A binder for this site on bacteriochlorophyll 4-vinyl reductase, from Alphaproteobacteria, faces a mixed chemical problem: greasy helical surface lies beside arginines and a histidine. Covering the nonpolar side chains sheds water favorably, but covering a polar group is costly unless it finds a new partner. The structures and binding effects described here are all computed, and none of these binders has been made or assayed.

Target sequence: MYANEALAPRDVTVVAAPPTGRIGPNAVTRMAEALTAHGGSGLTASIFAHAGLARYLATPPEAMVDETEVARLHLTVAARLQRHDGVAVARDAGRRTADYLLARRIPRAAQWLLRQLPRRTAAGIMARAIAGHAWTFAGSGRFNHVFDPADRRTLWLNIIDSPLCRDPEMPAPACDYFAATFEGVFGAILGPTTRVVEIECSASGAPACRFRVRW

Starting binder, 65 residues: MDPNPSDFEVIMYALKQKGIEPDSLEGQIQQLEYWIARFEAEGQDPRDIEALKAALARVEAKARQ

Predicted complex (target, then binder):
């Protein structure tokens, strides 16, 4: 286990929220947008109907969503689209989620200040802010982050026991969704060379979903 | 209404209570002071703390002009 779990900011300024079993509405609503952009509203309706979530098209979720519903949606996308298309849709949904966060949840003044700092320092600040809200995307899973011990331009993001990656026999478009979301958020702060790639996935038997951020 | 506000929310709330515009020089100073205090409390890499202090010094110099 990484020493990062000892770095949780519980005893500094933030009390860790208890696991909720729920995930924020972006994972549903931005997926619907990405599906519609890819193949039109008919595709979106078909996917949501197969996931048993048609009600979320009529009335988009405004509150936290049961993580099992979010997982079912993302798995349905992977199962019903060809692999290339499923990956592209998941990544588009992730980019849309990052855009939402940058527009609505991260203050512009904070973004501007972070862009003035050395990239490693800004990455550390952003990682801490994300960790304080991990309950919105990790559901009943956990999140931590650690700088690479040998490469000062690499940050690791880990989602442990991700509810979206618990099916070991399915491709995990949720991993592409998260990778693109992290890339969008970190890229806006660290610059256009920033890449986020998932190196290990718990759906493939690894102990966690591990994402490598490089700038 | 968030029971667990992000660092950004904590900072923006504090600035609002003081009547300080976040993108003003004083707003930048207080954001940097928050992060310096946070990194020092966590025992972060001294080089990262010094980078924050250097940024703070530059903004403070501008505010005195």
């Amino acid at each position: 286990m990484y020493a990062n779990e000892a770095l949780a900011p519980r005893d500094v300024t933030v009390v860790a929220a208890p696991p909720t079993g729920r995930i924020g509405p972006n994972a549903v609503t931005r997926m619907a947008e990405a599906l519609t952009a890819h193949g039109g509203s008919g595709l979106t309706a078909s996917i949501f109907a197969h996931a048993g979530l048609a009600r979320y098209l009529a009335t988009p979720p405004e509150a936290m969503v049961d993580e099992t519903e979010v997982a079912r949606l993302h798995l349905t996308v992977a199962a019903r689209l060809q692999r290339h298309d499923g990956v592209a849709v998941a990544r588009d949904a992730g980019r849309r989620t990052a855009d939402y966060l940058l527009a609505r949840r991260i203050p512009r003044a904070a973004q501007w200040l972070l862009r003035q700092l050395p990239r490693r320092t800004a990455a550390g600040i952003m990682a801490r802010a994300i960790a304080g809200h991990a309950w919105t995307f990790a559901g009943s899973g956990r999140f931590n982050h650690v700088f690479d011990p040998a490469d000062r331009r690499t940050l690791w993001l880990n989602i442990i026991d991700s509810p979206l990656c618990r099916d070991p026999e399915m491709p995990a478009p949720a991993c592409d969704y998260f990778a693109a979301t992290f890339e969008g958020v970190f890229g806006a702060i660290l610059g256009p060379t920033t890449r986020v790639v998932e190196i290990e996935c718990s759906a493939s038997g690894a102990p966690a979903c591990r994402f490598r951020v490089r700038w | 209404m968030d029971p667990n506000p992000s660092d950004f929310e904590v900072i923006m709330y504090a600035l609002k209570q003081k009547g300080i515009e976040p993108d003003s020089l004083e707003g930048q100073i207080q954001q940097l002071e928050y992060w310096i205090a946070r990194f020092e409390a966590e025992g972060q890499d001294p080089r990262d703390i010094e980078a924050l202090k250097a940024a703070l010094a530059r903004v403070e110099a501008k505010a005195r002009q």

At the start, binder F8 on helix 1 sits among target I106, P107, A110, L114, I125, M126 and A129. Helix 2 lies along target L113, I125 and R128, while helix 3 and the loop before it reach target R120 and R152. Each design edits the parent sequence, the best one so far, and is compared with it.

With Y34E, E42R and A51G, predicted affinity falls sharply. Binder E42 on helix 2 forms a salt bridge with target R128, and arginine replaces that attraction with a likely repulsion. Position 34 has no steady contact either way. Glycine at 51 gives up a faint contact with target P118 and T121 and may also loosen helix 3.

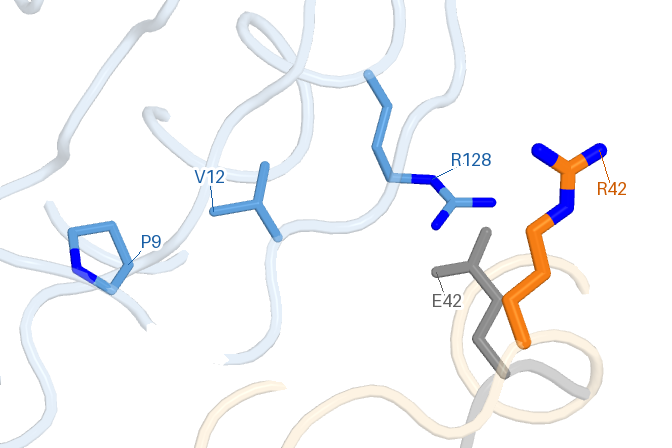
E42R near target P9, V12 and R128, with the old side chain gray, the new one orange and target residues blue. Only one of the repeated predictions is pictured each time, with dashes for its possible hydrogen bonds; some don't hold up in repeat predictions, and the text doesn't count them.

D2L and Q31L together lower predicted affinity. On helix 2, leucine at 31 rests against target L113 just as glutamine does, while the N-terminal loop loses the slight contact of D2 with target H133 and W135. These small differences do little to explain the decline.

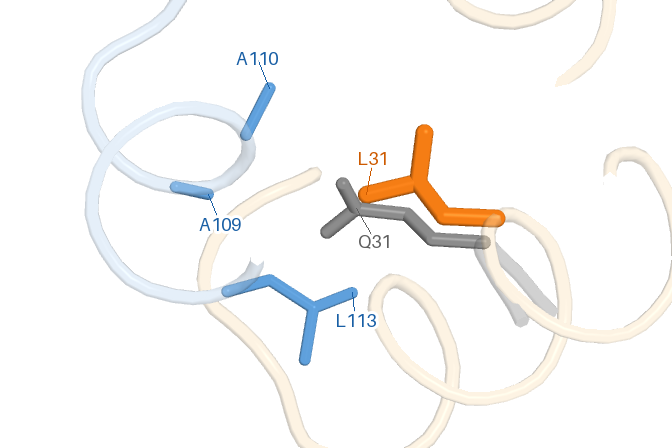
Q31L beside target A109, A110 and L113.

The design with S6F, Q30F and Q31R shows a steep fall in predicted affinity, and no reliable binding pose emerges. In the parent sequence, loop residue S6 lies against target H133 and hydrogen-bonds to it through the backbone. Phenylalanine may be too bulky there, and arginine at 31 would bring charge to nonpolar target L113. Q30 has no lasting contact to lose.

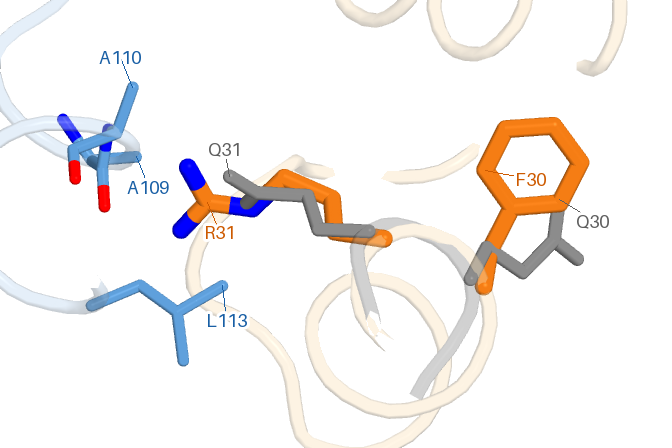
Q31R and Q30F overlaid on the earlier pose, with target A109, A110 and L113.

Predicted affinity rises with S6N and D23A, and this design becomes the parent sequence. N6 stays against target H133 and hydrogen-bonds to the backbone of target R105, while binder N4 now bonds to H133 and meets target W135. A small amide seems well suited to securing this loop. Position 23 only grazes target A109 before and after, though removing its charge may contribute.

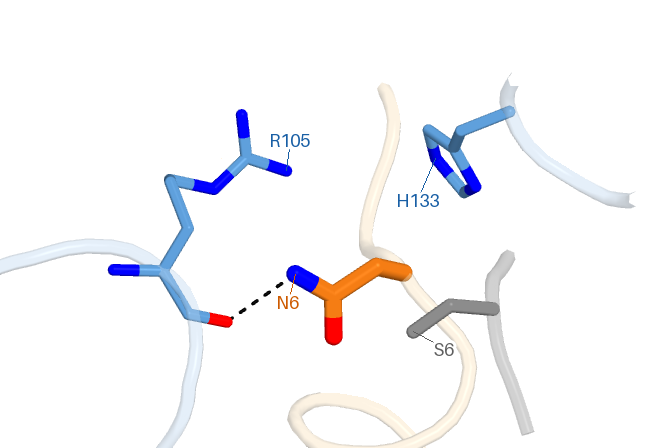
S6N with target R105 and H133.

Combining L32E, R38H and Q44W makes predicted affinity fall heavily, leaving the binder without a dependable pose. L32 on helix 2 covers target L113 and L117, where a carboxylate would lose water without gaining a partner. That is a plausible cause, but the design also alters R38, which lies against target R128, and Q44, which brushes it.

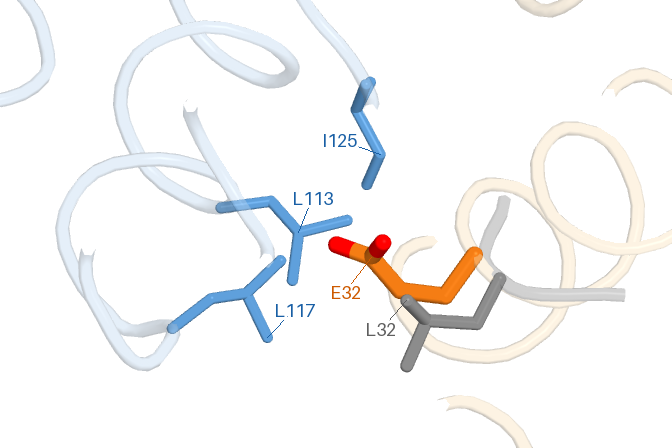
L32E placed on the earlier pose, near target L113, L117 and I125.

A23V, F39W and L52Y bring a large fall in predicted affinity, and the binder's placement becomes uncertain. In the parent sequence, F39 lies on target G124, I125 and R128, L52 meets target T121 and I125, and A23 skims target A109. Every replacement is larger, so crowding is a reasonable guess.

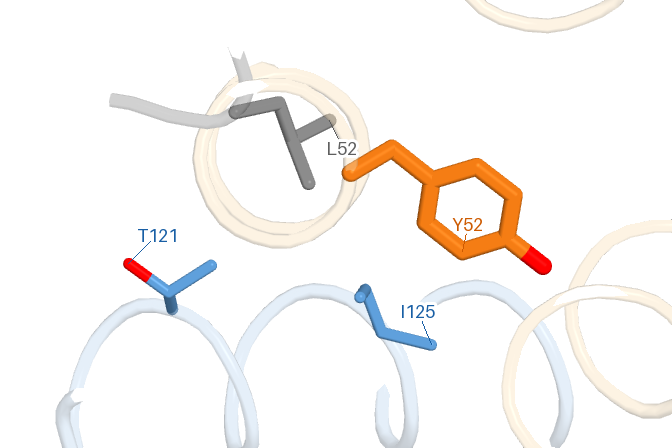
L52Y superimposed on the earlier pose, with target T121 and I125.

For N4K, P22E and A23S, predicted affinity falls far below the parent's, again with no trustworthy pose. N4 makes backbone hydrogen bonds with target R105 and H133 and touches W135, so lysine would add positive charge near an arginine. In the loop by target A109, replacing P22 removes a nonpolar contact and a backbone restraint, while A23 has little contact to lose.

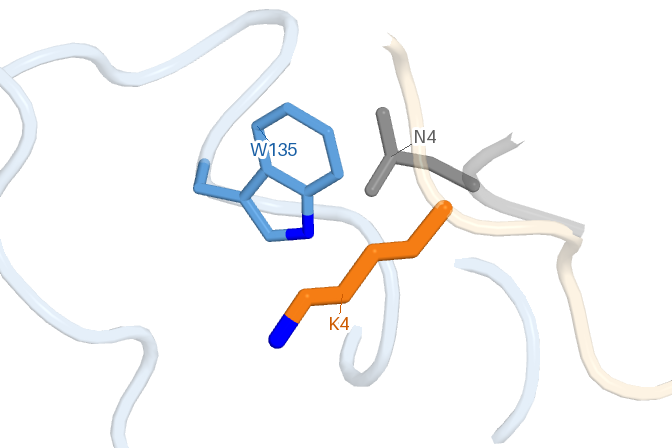
N4K laid onto the earlier pose beside target W135.

N4H, N6L and L52N cut predicted affinity sharply. H4 holds no steady contact, and L6, whose side chain cannot hydrogen-bond, loses the link to target R105 and only grazes A129 and H133. N52 gains a hydrogen bond to target T121 but leaves I125. The binder shifts, pulling F8 off target I125 and M126, which suggests that one new polar bond cannot repay the lost anchoring.

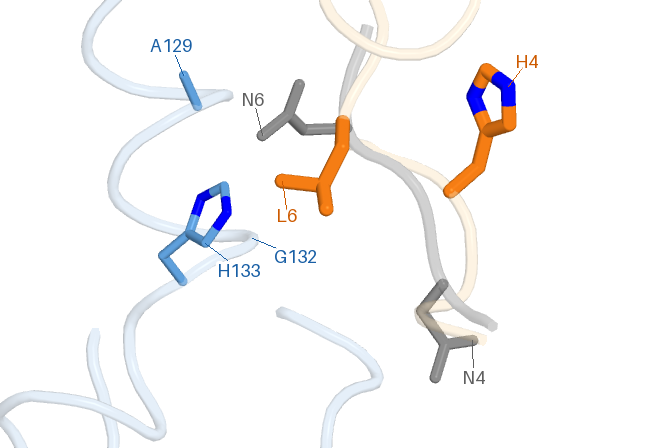
N6L and N4H near target A129, G132 and H133, with the old binder laid onto the new pose.

With D2S, A37E and R38V, predicted affinity rises, and these edits join the parent sequence. Valine at 38 keeps the contact with target R128 without arginine's like charge, a plausible source of the gain. Binder D48 also gains a hydrogen bond to target T121. Neither S2 nor E37 makes steady contact, and the design improves despite losing the D2 salt bridge and N6 hydrogen bond to target R105.

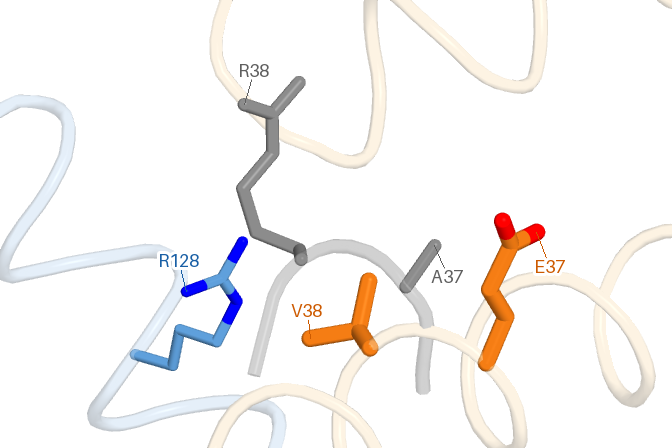
R38V and A37E with target R128.

R47E and A55Q, both on helix 3, leave predicted affinity essentially level, so the parent sequence stands. Glutamate at 47 turns a like-charge encounter with target R152 into a salt bridge, and Q55 presses on target L117, which alanine hardly reaches. An exposed salt bridge may be worth little, or a polar amide against leucine may cancel its benefit.

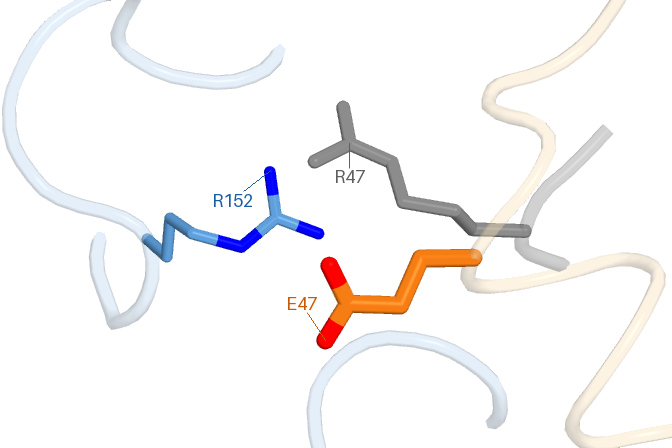
R47E facing target R152.

Predicted affinity falls steeply with M12W, Q30A and F39Y. Binder W12 keeps methionine's contact with target P107 and adds A109, Y39 still meets target I125, and position 30 stays off the interface. However, the pose moves, and binder V38 and E42 lose their packing against target R128. The larger side chains may fit only by displacing the binder.

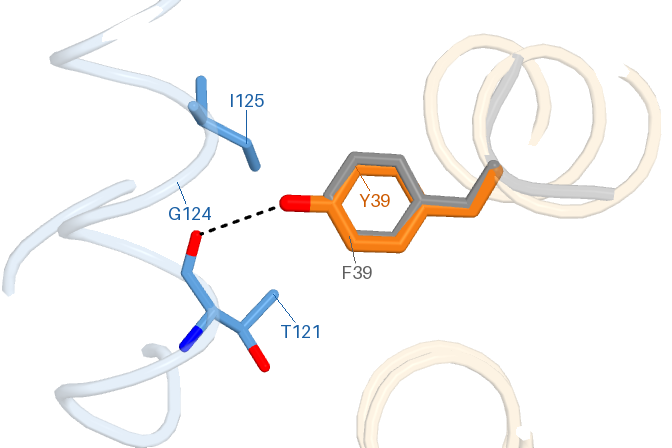
F39Y near target T121, G124 and I125, with the old binder superimposed on the new pose.

Q28I, Q44E and D45Q produce a major fall in predicted affinity, with no well-defined pose. Loop residue D45 forms salt bridges with target R120 and R152, which neutral glutamine cannot preserve. Isoleucine also replaces Q28 where it lies against target W112 and L113, whereas Q44 has no steady contact. The lost charge is a likely contributor, though it is not isolated.

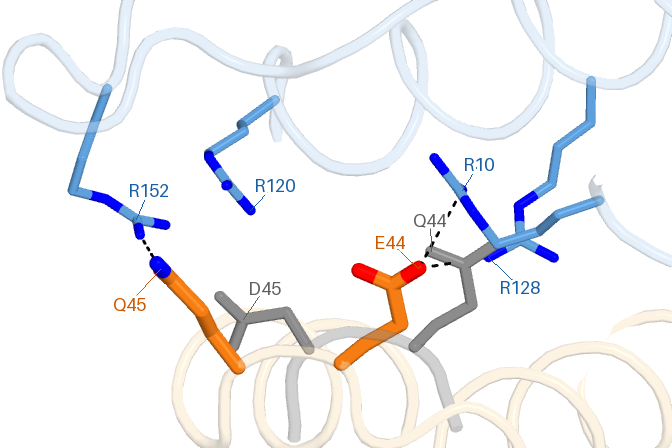
D45Q and Q44E with target R10, R120, R128 and R152.

When Q31M, E42D and R47E come together, predicted affinity rises, giving a new parent sequence. M31 reaches target A109 and A110 as well as L113, so its long, flexible side chain apparently covers surface that glutamine and leucine miss. D42 retains the salt bridge to target R128, and E47 pairs with target R152. Binder N6 also bonds to the backbone of target A129. Since R47E brings no net gain alongside A55Q, its share here is uncertain.

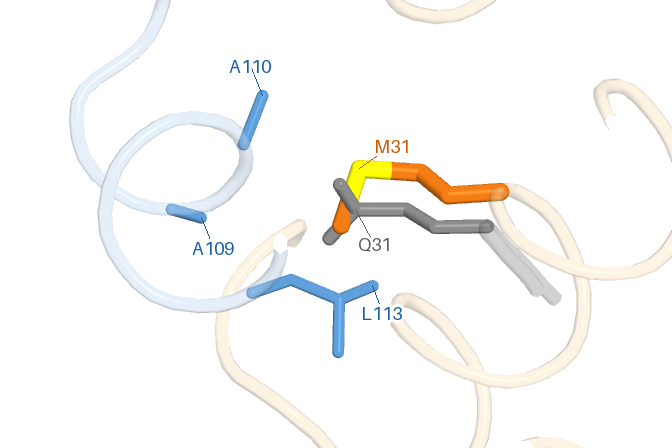
Q31M beside target A109, A110 and L113.

W35F, F39M and A51R send predicted affinity far down. W35 spans target L113, L114 and I125, whereas the smaller F35 meets L113 and L117. M39 contacts target P118 instead of G124 and I125, and R51 loses alanine's contact with P118. The binder shifts and N6 leaves target A129 and G132, suggesting that the original aromatic pair helps set the position of the whole interface.

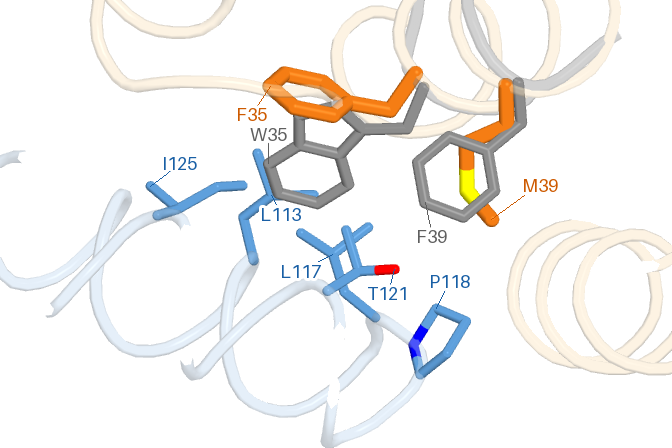
W35F and F39M with target L113, L117, P118, T121 and I125, the old binder overlaid on the new pose.

With N6K, D48Q and A51T, predicted affinity falls. K6 keeps contact with target H133 but loses G132 and the backbone hydrogen bond to A129. On helix 3, Q48 still touches target R120 and T121, without aspartate's salt bridge and hydrogen bond. T51 adds contact with T121, apparently too little to offset the missing polar pairings.

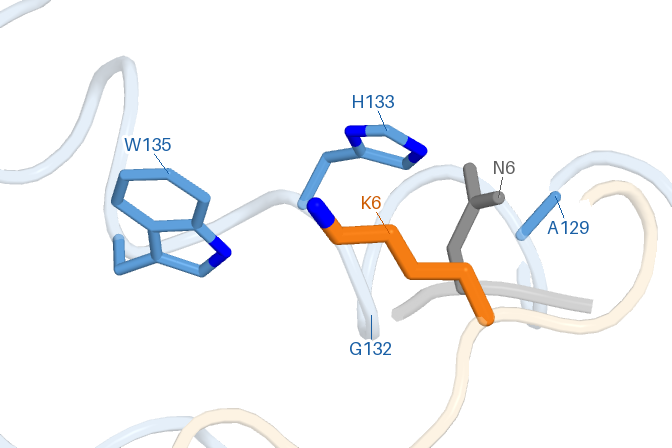
N6K near target A129, G132, H133 and W135.

The best design overall carries D2S, S6N, D23A, Q31M, A37E, R38V, E42D and R47E. Its predicted affinity is far above that of the start, and its interface is modelled with confidence.

Final binder: MSPNPNDFEVIMYALKQKGIEPASLEGQIQMLEYWIEVFEADGQDPEDIEALKAALARVEAKARQ

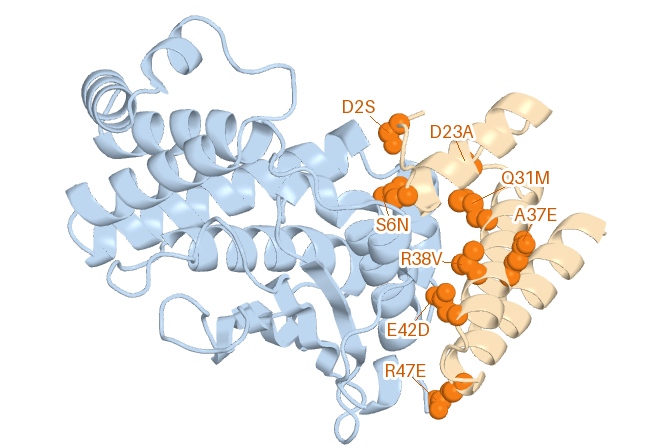
The final complex, target pale blue and binder pale orange, with side chains that differ from the start as orange spheres.

The predictions favor a closely fitted nonpolar center. Binder F8, never edited, fills the patch around target I106, L114 and M126. M31, L32 and W35 cover target L113, F39 lies on I125, and L52 meets L117 and T121. Around this center they favor acids facing the target's arginines: D7 and D42 at R128, D45 and D48 at R120, and D45 with the less certain E47 at R152. Position 38 appears to suit an uncharged side chain such as valine, and position 6 a small hydrogen-bonding one such as asparagine.

Because every design combines edits, these preferences remain inferences. The predictions argue against positive charge facing R128, neutralizing the acids at 45 and 48, placing charge against L113, putting long or greasy side chains at 6, and reshaping the aromatic residues at 35 and 39.